A tyrosine sits on a helix in the middle of this binding site, with a second tyrosine beside it and acidic side chains on either flank. It belongs to the target, a bacterial protein containing a resolvase/invertase-type recombinase catalytic domain. The binder was an antibody Fv, made of heavy-chain and light-chain variable domains. Nothing here was measured in a lab: the structures and the effect of every substitution were computed.

Target sequence: MGKSKSYKPNQTRCIVYASGISAESSANRIEQYAYEHDMAVIDTVIGNGSGIGELEYYLNNDSIEAILLRSVNDISTDKKEVQRVIELALKHGISVNCEEMGFEPVTVNFEDDV

Starting design: VH: DVQLQESGPSLVKPSQTLSLTCSVTGDSVTRGHWSWIRKFPGNRLEYMGYVNSKGDAGYNPSLKSRISITRDTSKNQYYLDLNSVTTEDTATYYCANLAKGYWGQGTLVTVSA VL: DIVLTQSPATLSVTPGNSVSLSCRASQSVGNLLHWYQQKSHESPRLLIKFATRSESGIPSRFSGSGSGTDFTLSINSVETEDFGMYFCQQGYGSIATFGGGTKLEIK

Co-folded model of the target and the binder:
Amino acid sequence: MGKSKSYKPNQTRCIVYASGISAESSANRIEQYAYEHDMAVIDTVIGNGSGIGELEYYLNNDSIEAILLRSVNDISTDKKEVQRVIELALKHGISVNCEEMGFEPVTVNFEDDV
Amino acid sequence: DVQLQESGPSLVKPSQTLSLTCSVTGDSVTRGHWSWIRKFPGNRLEYMGYVNSKGDAGYNPSLKSRISITRDTSKNQYYLDLNSVTTEDTATYYCANLAKGYWGQGTLVTVSA
Amino acid sequence: DIVLTQSPATLSVTPGNSVSLSCRASQSVGNLLHWYQQKSHESPRLLIKFATRSESGIPSRFSGSGSGTDFTLSINSVETEDFGMYFCQQGYGSIATFGGGTKLEIK
């Protein structure tokens, strides 16, 4: 019998993205936020190495409604790459939500350090 | 729970169009990357194509001239049309959403005169 | 088009022994390589995602390794319920592809 994974109807599905030395602690904190807000974390992606590719996999497959992360700067040290990933998410109708901004969605035209 | 169920004919004559329906319950076809995959008698799997959340489709190049994948958001269904079938199209057809981990149970379609 | 070549095509094993299944990609897919099991009359079941990460509920005897173009699924101490087909699938391209499969059968 072909069975699919069980999720609650209308539950927001998200990816938690974390990177850097504090990746584990950031992931745990953000997963707790998702749990407290009744979100389904379909995967937690660690950006230390191959994480951008895993994130893009979920984006290109329209599998989620939100990305949760500490800061957009955790995506990459290259600001062009950060902007490309955010634009890809928005193209698919997927919000990017930063803990340091209270998990409010970011906009396409963010600027460095300001 | 999310369920995917294939429906359609089990027997199709050569040169006809194979038309299948995937009925989705527990999730919306407006959210995701909804695919058709088939398994041939020799146990080889072939990814056929998808329809995405915007209603855009993408197809395996080997099928591109013969395949159409569409959806009906009001019925929460998506569809496979495979034109000009031959006996080589005999296979078990699955609807699936790979990134979410959904698979239907599969439906055997035999193409025979 | 990304071709996945699985070997061997058939692998005969006595339960209790360990096996390794190979998947080779025609171009780098990074770690975007997934492993499925399919038993007779069942739909495919995801075992390993992103080359090495076990899906929830998968027995620990299954493990994956590799990156880029060369990938391995290992089954330690094969059990009778493990017999069936095993497929790799790349998630790098917008159009997925599957390997030709390895049939695991009782020796």

Residues are numbered sequentially along each chain, without an antibody numbering scheme. In the starting model, the light chain met the target's helix at E54, Y57 and Y58, along with a strand carrying D43 and T44. The heavy chain reached from Y57 and N61 to the loop holding D62, S63 and E65, and also touched the target's R13 and N-terminal tail. Each trial was built on the running best, which at first was the starting design.

## Trial 1: Light-chain R53Q

With light-chain R53Q, predicted binding deteriorated sharply relative to the starting design. This CDR-L2 arginine had formed salt bridges with the target's D43 and E54 and a hydrogen bond to the backbone of T44, tying the strand and helix to one side chain. The glutamine variant could not be placed reliably on the target. Glutamine can donate hydrogen bonds but is shorter and uncharged, which probably made it a poor partner for the acidic pair. The arginine stayed.

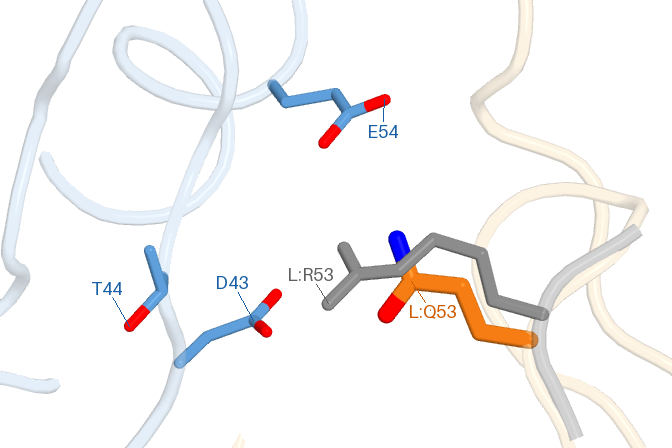
Light-chain R53Q overlaid on the starting pose near target D43, T44 and E54, with the old side chain in gray, the new one in orange and target residues in blue. These views use one predicted model apiece and draw its polar contacts as dashes; some don't hold up in repeat predictions, and the text doesn't count them.

## Trial 2: Heavy-chain H33K

Consider heavy-chain H33K, which improved predicted binding. The CDR-H1 histidine had rested against the target's N61 and hydrogen-bonded to the backbone of N60. Lysine kept the N61 contact but gave up that hydrogen bond, so the contacts did not explain the gain. The variant became the running best.

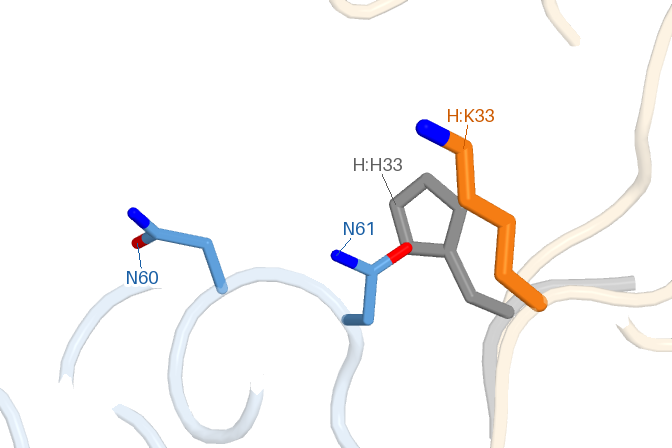
Heavy-chain H33K beside target N60 and N61.

## Trial 3: Heavy-chain A99S and light-chain F50Y

Heavy-chain A99S with light-chain F50Y: a much worse binder, by prediction. The alanine, in CDR-H3, had nestled against the target's Y57 and N61, while the phenylalanine, in CDR-L2, lay across E54, Y57 and Y58. After both changes, the position of the antibody was uncertain. Each substitution added a hydroxyl to a nonpolar side chain, which can be costly if the group lacks room or a partner. This trial could not tell the two apart, and neither was kept.

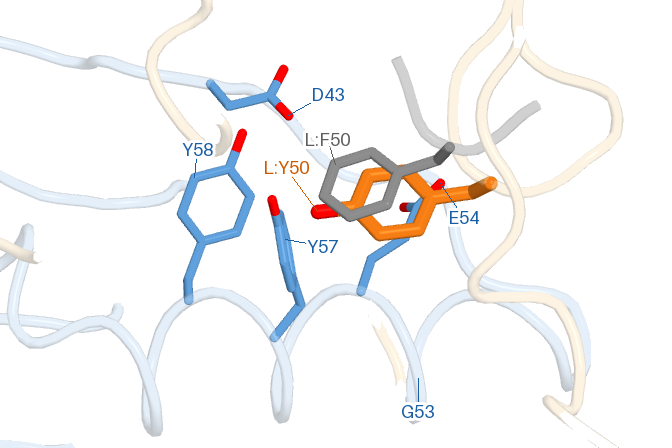
Light-chain F50Y among target D43, G53, E54, Y57 and Y58.

## Trial 4: Heavy-chain G32R

For binding to the target, heavy-chain G32R was predicted to be severely detrimental. The CDR-H1 glycine had made a backbone-to-backbone hydrogen bond with the target's D62, and the arginine variant yielded no dependable model of the complex. A positive charge near an aspartate might look attractive, but this close approach of two backbones may have depended on glycine's small size and conformational freedom. Glycine was retained.

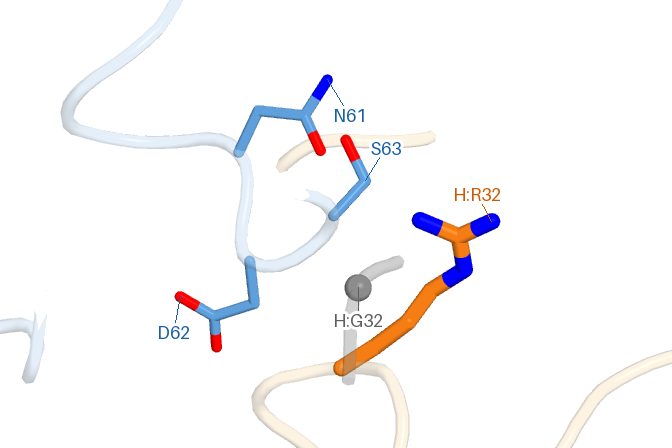
Heavy-chain G32R next to target N61, D62 and S63.

## Trial 5: Light-chain R53P

Light-chain R53P was expected to weaken binding greatly. As with glutamine, no convincing bound arrangement emerged. Proline could supply neither the salt bridges to the target's D43 and E54 nor the hydrogen bond to T44, and it may also have strained CDR-L2. The likeliest common cause was the loss of arginine's long, charged side chain. The running best was unchanged.

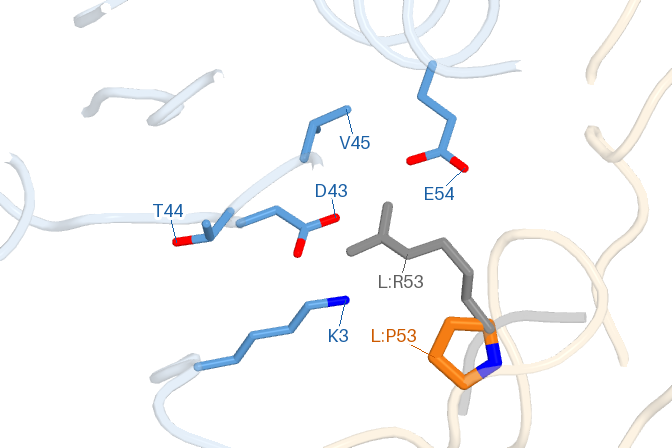
Light-chain R53P with target K3, D43, T44, V45 and E54.

## Trial 6: Heavy-chain S53L

Heavy-chain S53L was a loss for predicted binding. The CDR-H2 serine had both touched and hydrogen-bonded to the target's D62. Leucine still touched it but made no hydrogen bond, and heavy-chain K100 lost contact with the target's S63. A carboxylate was probably better served by a small hydroxyl than by a larger hydrocarbon. Serine remained.

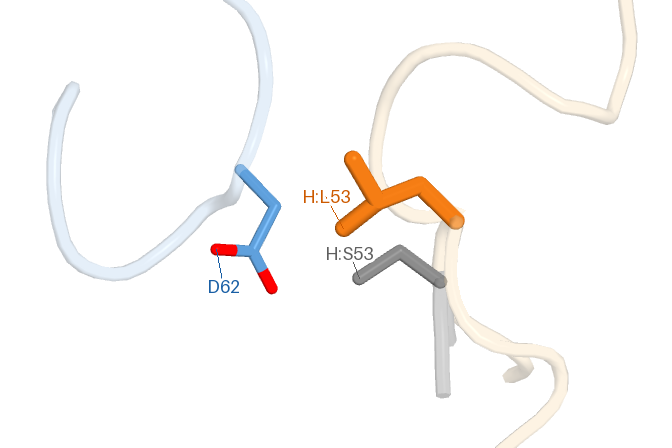
Heavy-chain S53L beside target D62.

## Trial 7: Light-chain G91A

With light-chain G91A, predicted binding stayed about level with the running best. The CDR-L3 glycine had only grazed the target's Y57, whereas alanine's methyl group settled against it. Meanwhile, light-chain L32 lost its own contact with that tyrosine. One nonpolar contact seems to have been traded for another, and the substitution was not adopted.

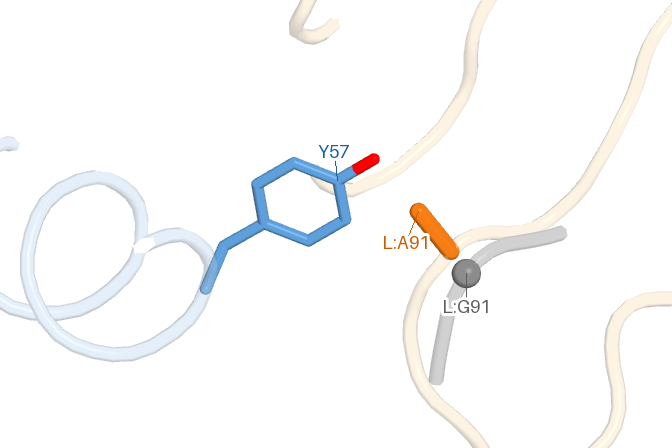
Light-chain G91A beside target Y57.

## Trial 8: Heavy-chain A99S and light-chain H34M

Consider heavy-chain A99S together with light-chain H34M, a pair that strengthened predicted binding. Serine preserved alanine's contacts with the target's Y57 and N61 and added a hydrogen bond to S63. In CDR-L1, the histidine had hardly reached Y57, but the flexible, nonpolar methionine fitted against it.

Both changes made chemical sense, though neither could be credited alone. The acceptance of serine here also suggested that light-chain F50Y had been the trouble in trial 3. Both substitutions joined heavy-chain H33K in the running best.

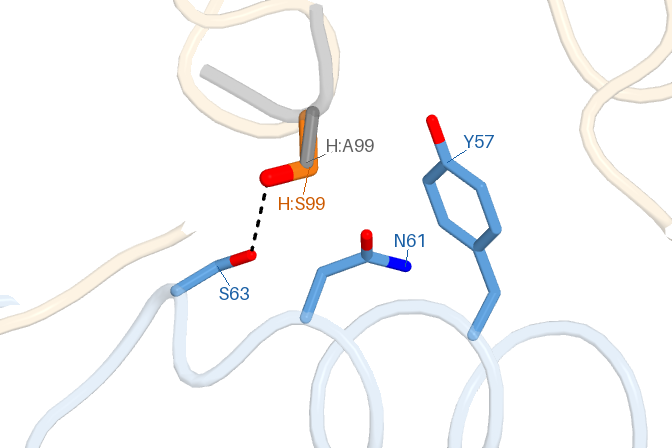
Heavy-chain A99S with target Y57, N61 and S63.

## Trial 9: Light-chain K49S

Light-chain K49S: a weaker predicted binder. This framework lysine had formed a salt bridge with the target's D43, while also lying near the like-charged K5. Serine made no consistent contact with the target. Elsewhere, heavy-chain contacts grew around the target's N61 and D62, but hydrogen bonds to Y7, N10 and R13 disappeared. The salt bridge was apparently worth more than relief from the repulsion, so lysine stayed.

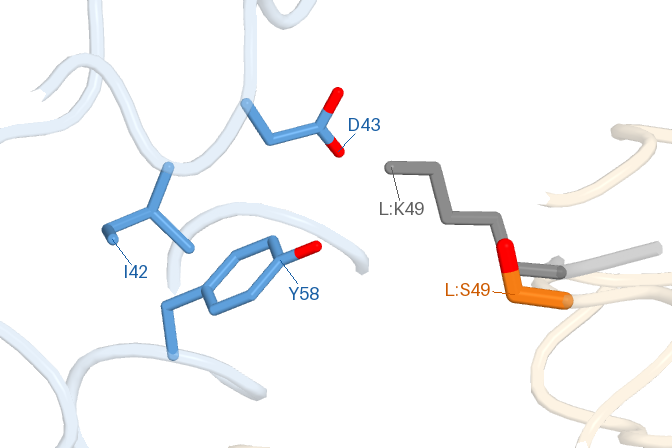
Light-chain K49S near target I42, D43 and Y58.

## Trial 10: Light-chain M34I

For binding, light-chain M34I was computed to be detrimental. Methionine had lain against the target's Y57, while isoleucine only brushed it, much as the original histidine had. Several heavy-chain contacts shifted too, with gains at the target's Q11 and N61 and losses at N10 and R13. Being nonpolar did not appear sufficient here, and methionine's longer, unbranched side chain probably reached the tyrosine more easily. Methionine was kept.

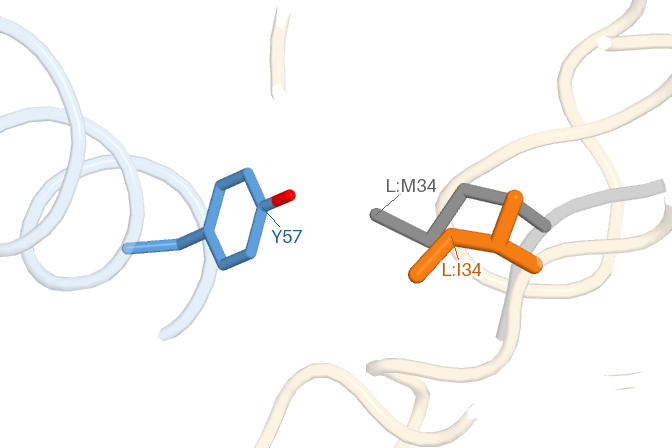
Light-chain M34I beside target Y57.

## Trial 11: Heavy-chain S99D and light-chain R53Y

Heavy-chain S99D combined with light-chain R53Y was expected to weaken binding drastically, and the complex could not be modelled with any certainty. Aspartate put a negative charge where serine had fitted among the target's Y57, N61 and S63. Tyrosine removed the positive charge that had engaged D43 and E54. Losing that arginine had already been very costly on its own, so little could be concluded about the aspartate. Both were discarded.

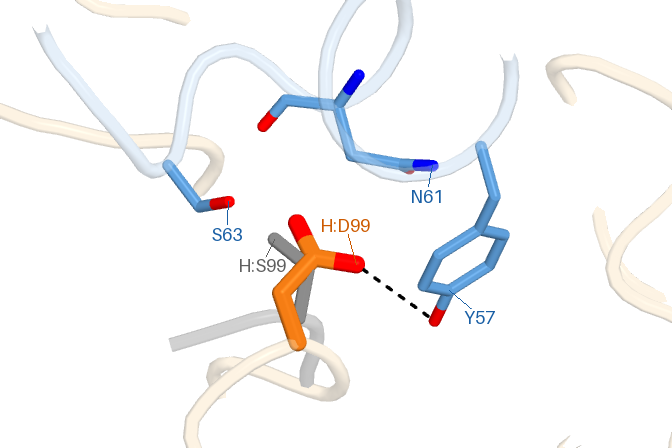
Heavy-chain S99D with target Y57, N61 and S63.

## Trial 12: Light-chain F50S

Light-chain F50S was a major loss for predicted binding. Phenylalanine had covered the target's E54, Y57 and Y58, and with serine the antibody found no trustworthy placement. A small polar side chain probably could not replace that broad aromatic surface. Together with the suspicion cast on tyrosine, this suggested a need for a ring without a polar tip. Phenylalanine stayed.

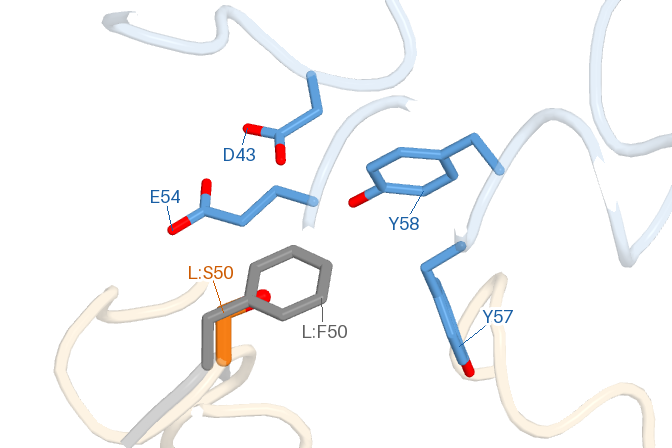
Light-chain F50S overlaid on the earlier design's pose, with target D43, E54, Y57 and Y58.

## Trial 13: Heavy-chain K100L

With heavy-chain K100L, predicted binding improved over the running best. The CDR-H3 lysine had touched the target's S63 but sat close to another positive charge, the target's R13. Leucine removed that pairing, kept the S63 contact and added one with the nonpolar I42. Less repulsion and better hydrophobic contact plausibly both helped.

The surroundings also adjusted. Heavy-chain R31 engaged the target's Q11 and R13, and heavy-chain K33 hydrogen-bonded to N61, while other heavy-chain hydrogen bonds to Y7, N10 and R13 were lost. Leucine was carried forward.

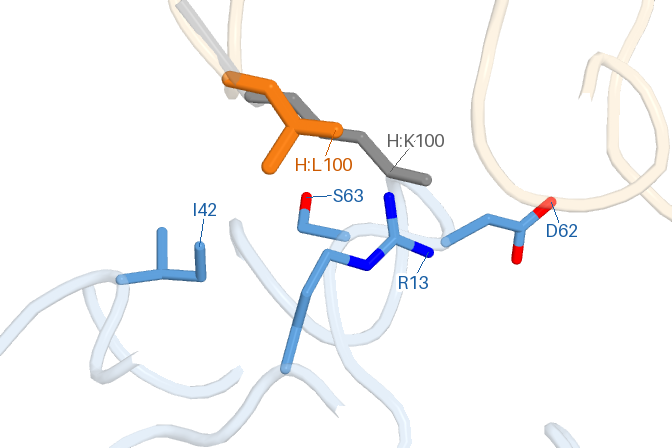
Heavy-chain K100L among target R13, I42, D62 and S63.

## Trial 14: Heavy-chain K33R and S99R

Consider heavy-chain K33R and S99R, which together worsened predicted binding a great deal. At position 33, arginine still touched the target's N61 but hydrogen-bonded to the backbone of N60 instead. At position 99, arginine lay against Y58 and S63, giving up serine's contacts with Y57 and N61 and its hydrogen bond to S63.

Heavy-chain L100 also parted from the target's S63, and heavy-chain R31 fitted less closely against E65. Crowding at a position that had suited alanine and serine was a plausible cause, but the two effects were not separated. Neither was kept.

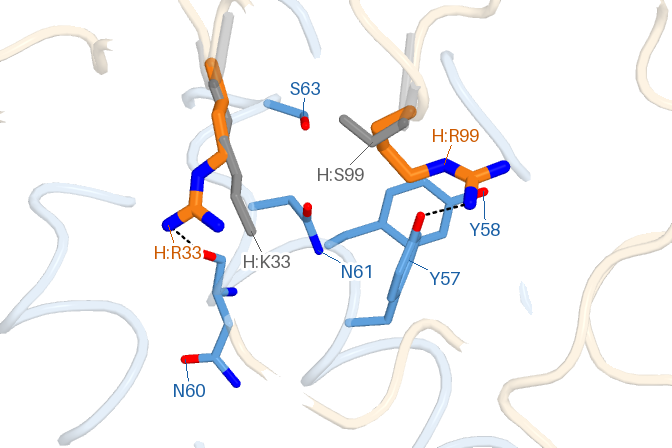
Heavy-chain K33R and S99R with target Y57, Y58, N60, N61 and S63.

## Trial 15: Heavy-chain G32P

Heavy-chain G32P: a worse binder in the prediction. Glycine's backbone hydrogen bond with the target's D62 vanished, and proline made no lasting contact in its place. Other heavy-chain contacts with the target's S6, S63 and E65 were lost as well. Proline has a constrained backbone and no amide hydrogen, and like arginine it adds bulk, so both results pointed toward a need for glycine. The running best stood.

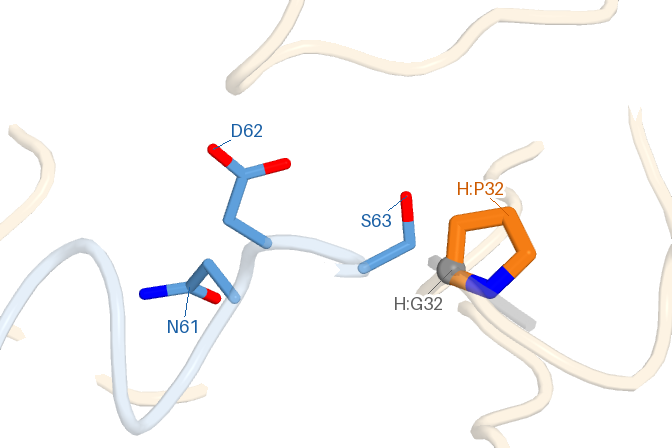
Heavy-chain G32P next to target N61, D62 and S63.

## Trial 16: Heavy-chain G26D

For predicted binding, heavy-chain G26D was roughly neutral. The CDR-H1 glycine had skimmed the target's P9 and N10, and aspartate made fuller contact with P9. Heavy-chain D1 gained a salt bridge to the target's K3, and heavy-chain L100 touched R13. These additions brought no clear benefit, perhaps because contacts along the tail shifted readily between variants. The substitution was left out.

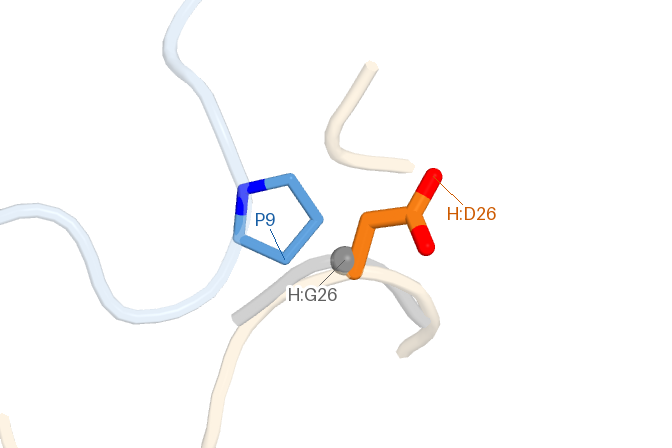
Heavy-chain G26D beside target P9.

## What the target wants from a binder

The best design came from trial 13 and carried heavy-chain H33K, A99S and K100L with light-chain H34M. It was predicted to bind far better than the starting design, and its interface was modelled with confidence.

Final design: VH: DVQLQESGPSLVKPSQTLSLTCSVTGDSVTRGKWSWIRKFPGNRLEYMGYVNSKGDAGYNPSLKSRISITRDTSKNQYYLDLNSVTTEDTATYYCANLSLGYWGQGTLVTVSA VL: DIVLTQSPATLSVTPGNSVSLSCRASQSVGNLLMWYQQKSHESPRLLIKFATRSESGIPSRFSGSGSGTDFTLSINSVETEDFGMYFCQQGYGSIATFGGGTKLEIK

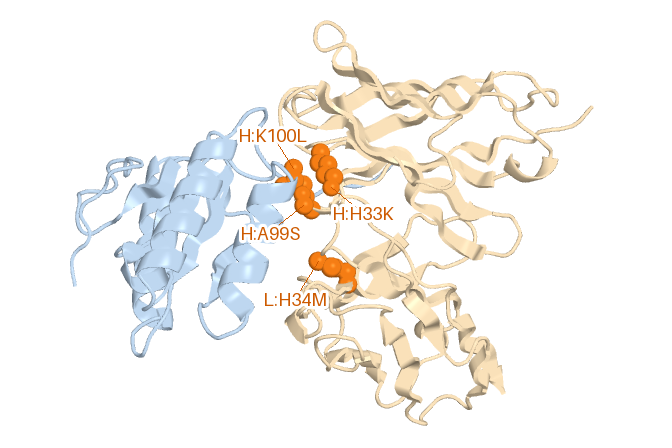
The whole final complex, with the target in pale blue, the binder in pale orange and side chains that differ from the start as orange spheres.

On the light-chain side, the predictions favored positive charge facing the target's D43 and E54, supplied above all by R53 and supported by K49 at D43. Around the target's Y57 and Y58, they favored nonpolar side chains of the right shape: phenylalanine at light-chain position 50 and a far-reaching methionine at 34.

On the heavy-chain side, the target's N61, D62 and S63 appeared to suit close, mostly polar contacts: glycine at 32 for the backbone hydrogen bond, lysine at 33, and serine at 53 and 99, although serine 99 was never tested alone. Near the target's I42 and R13, leucine at heavy-chain position 100 was preferred to lysine.

The predictions argued against stripping positive charge from the acidic patch, shrinking the aromatic ring that covered the helix, or adding bulk beside the target's D62. Extra contacts offered little when they displaced existing ones or lay along the target's tail.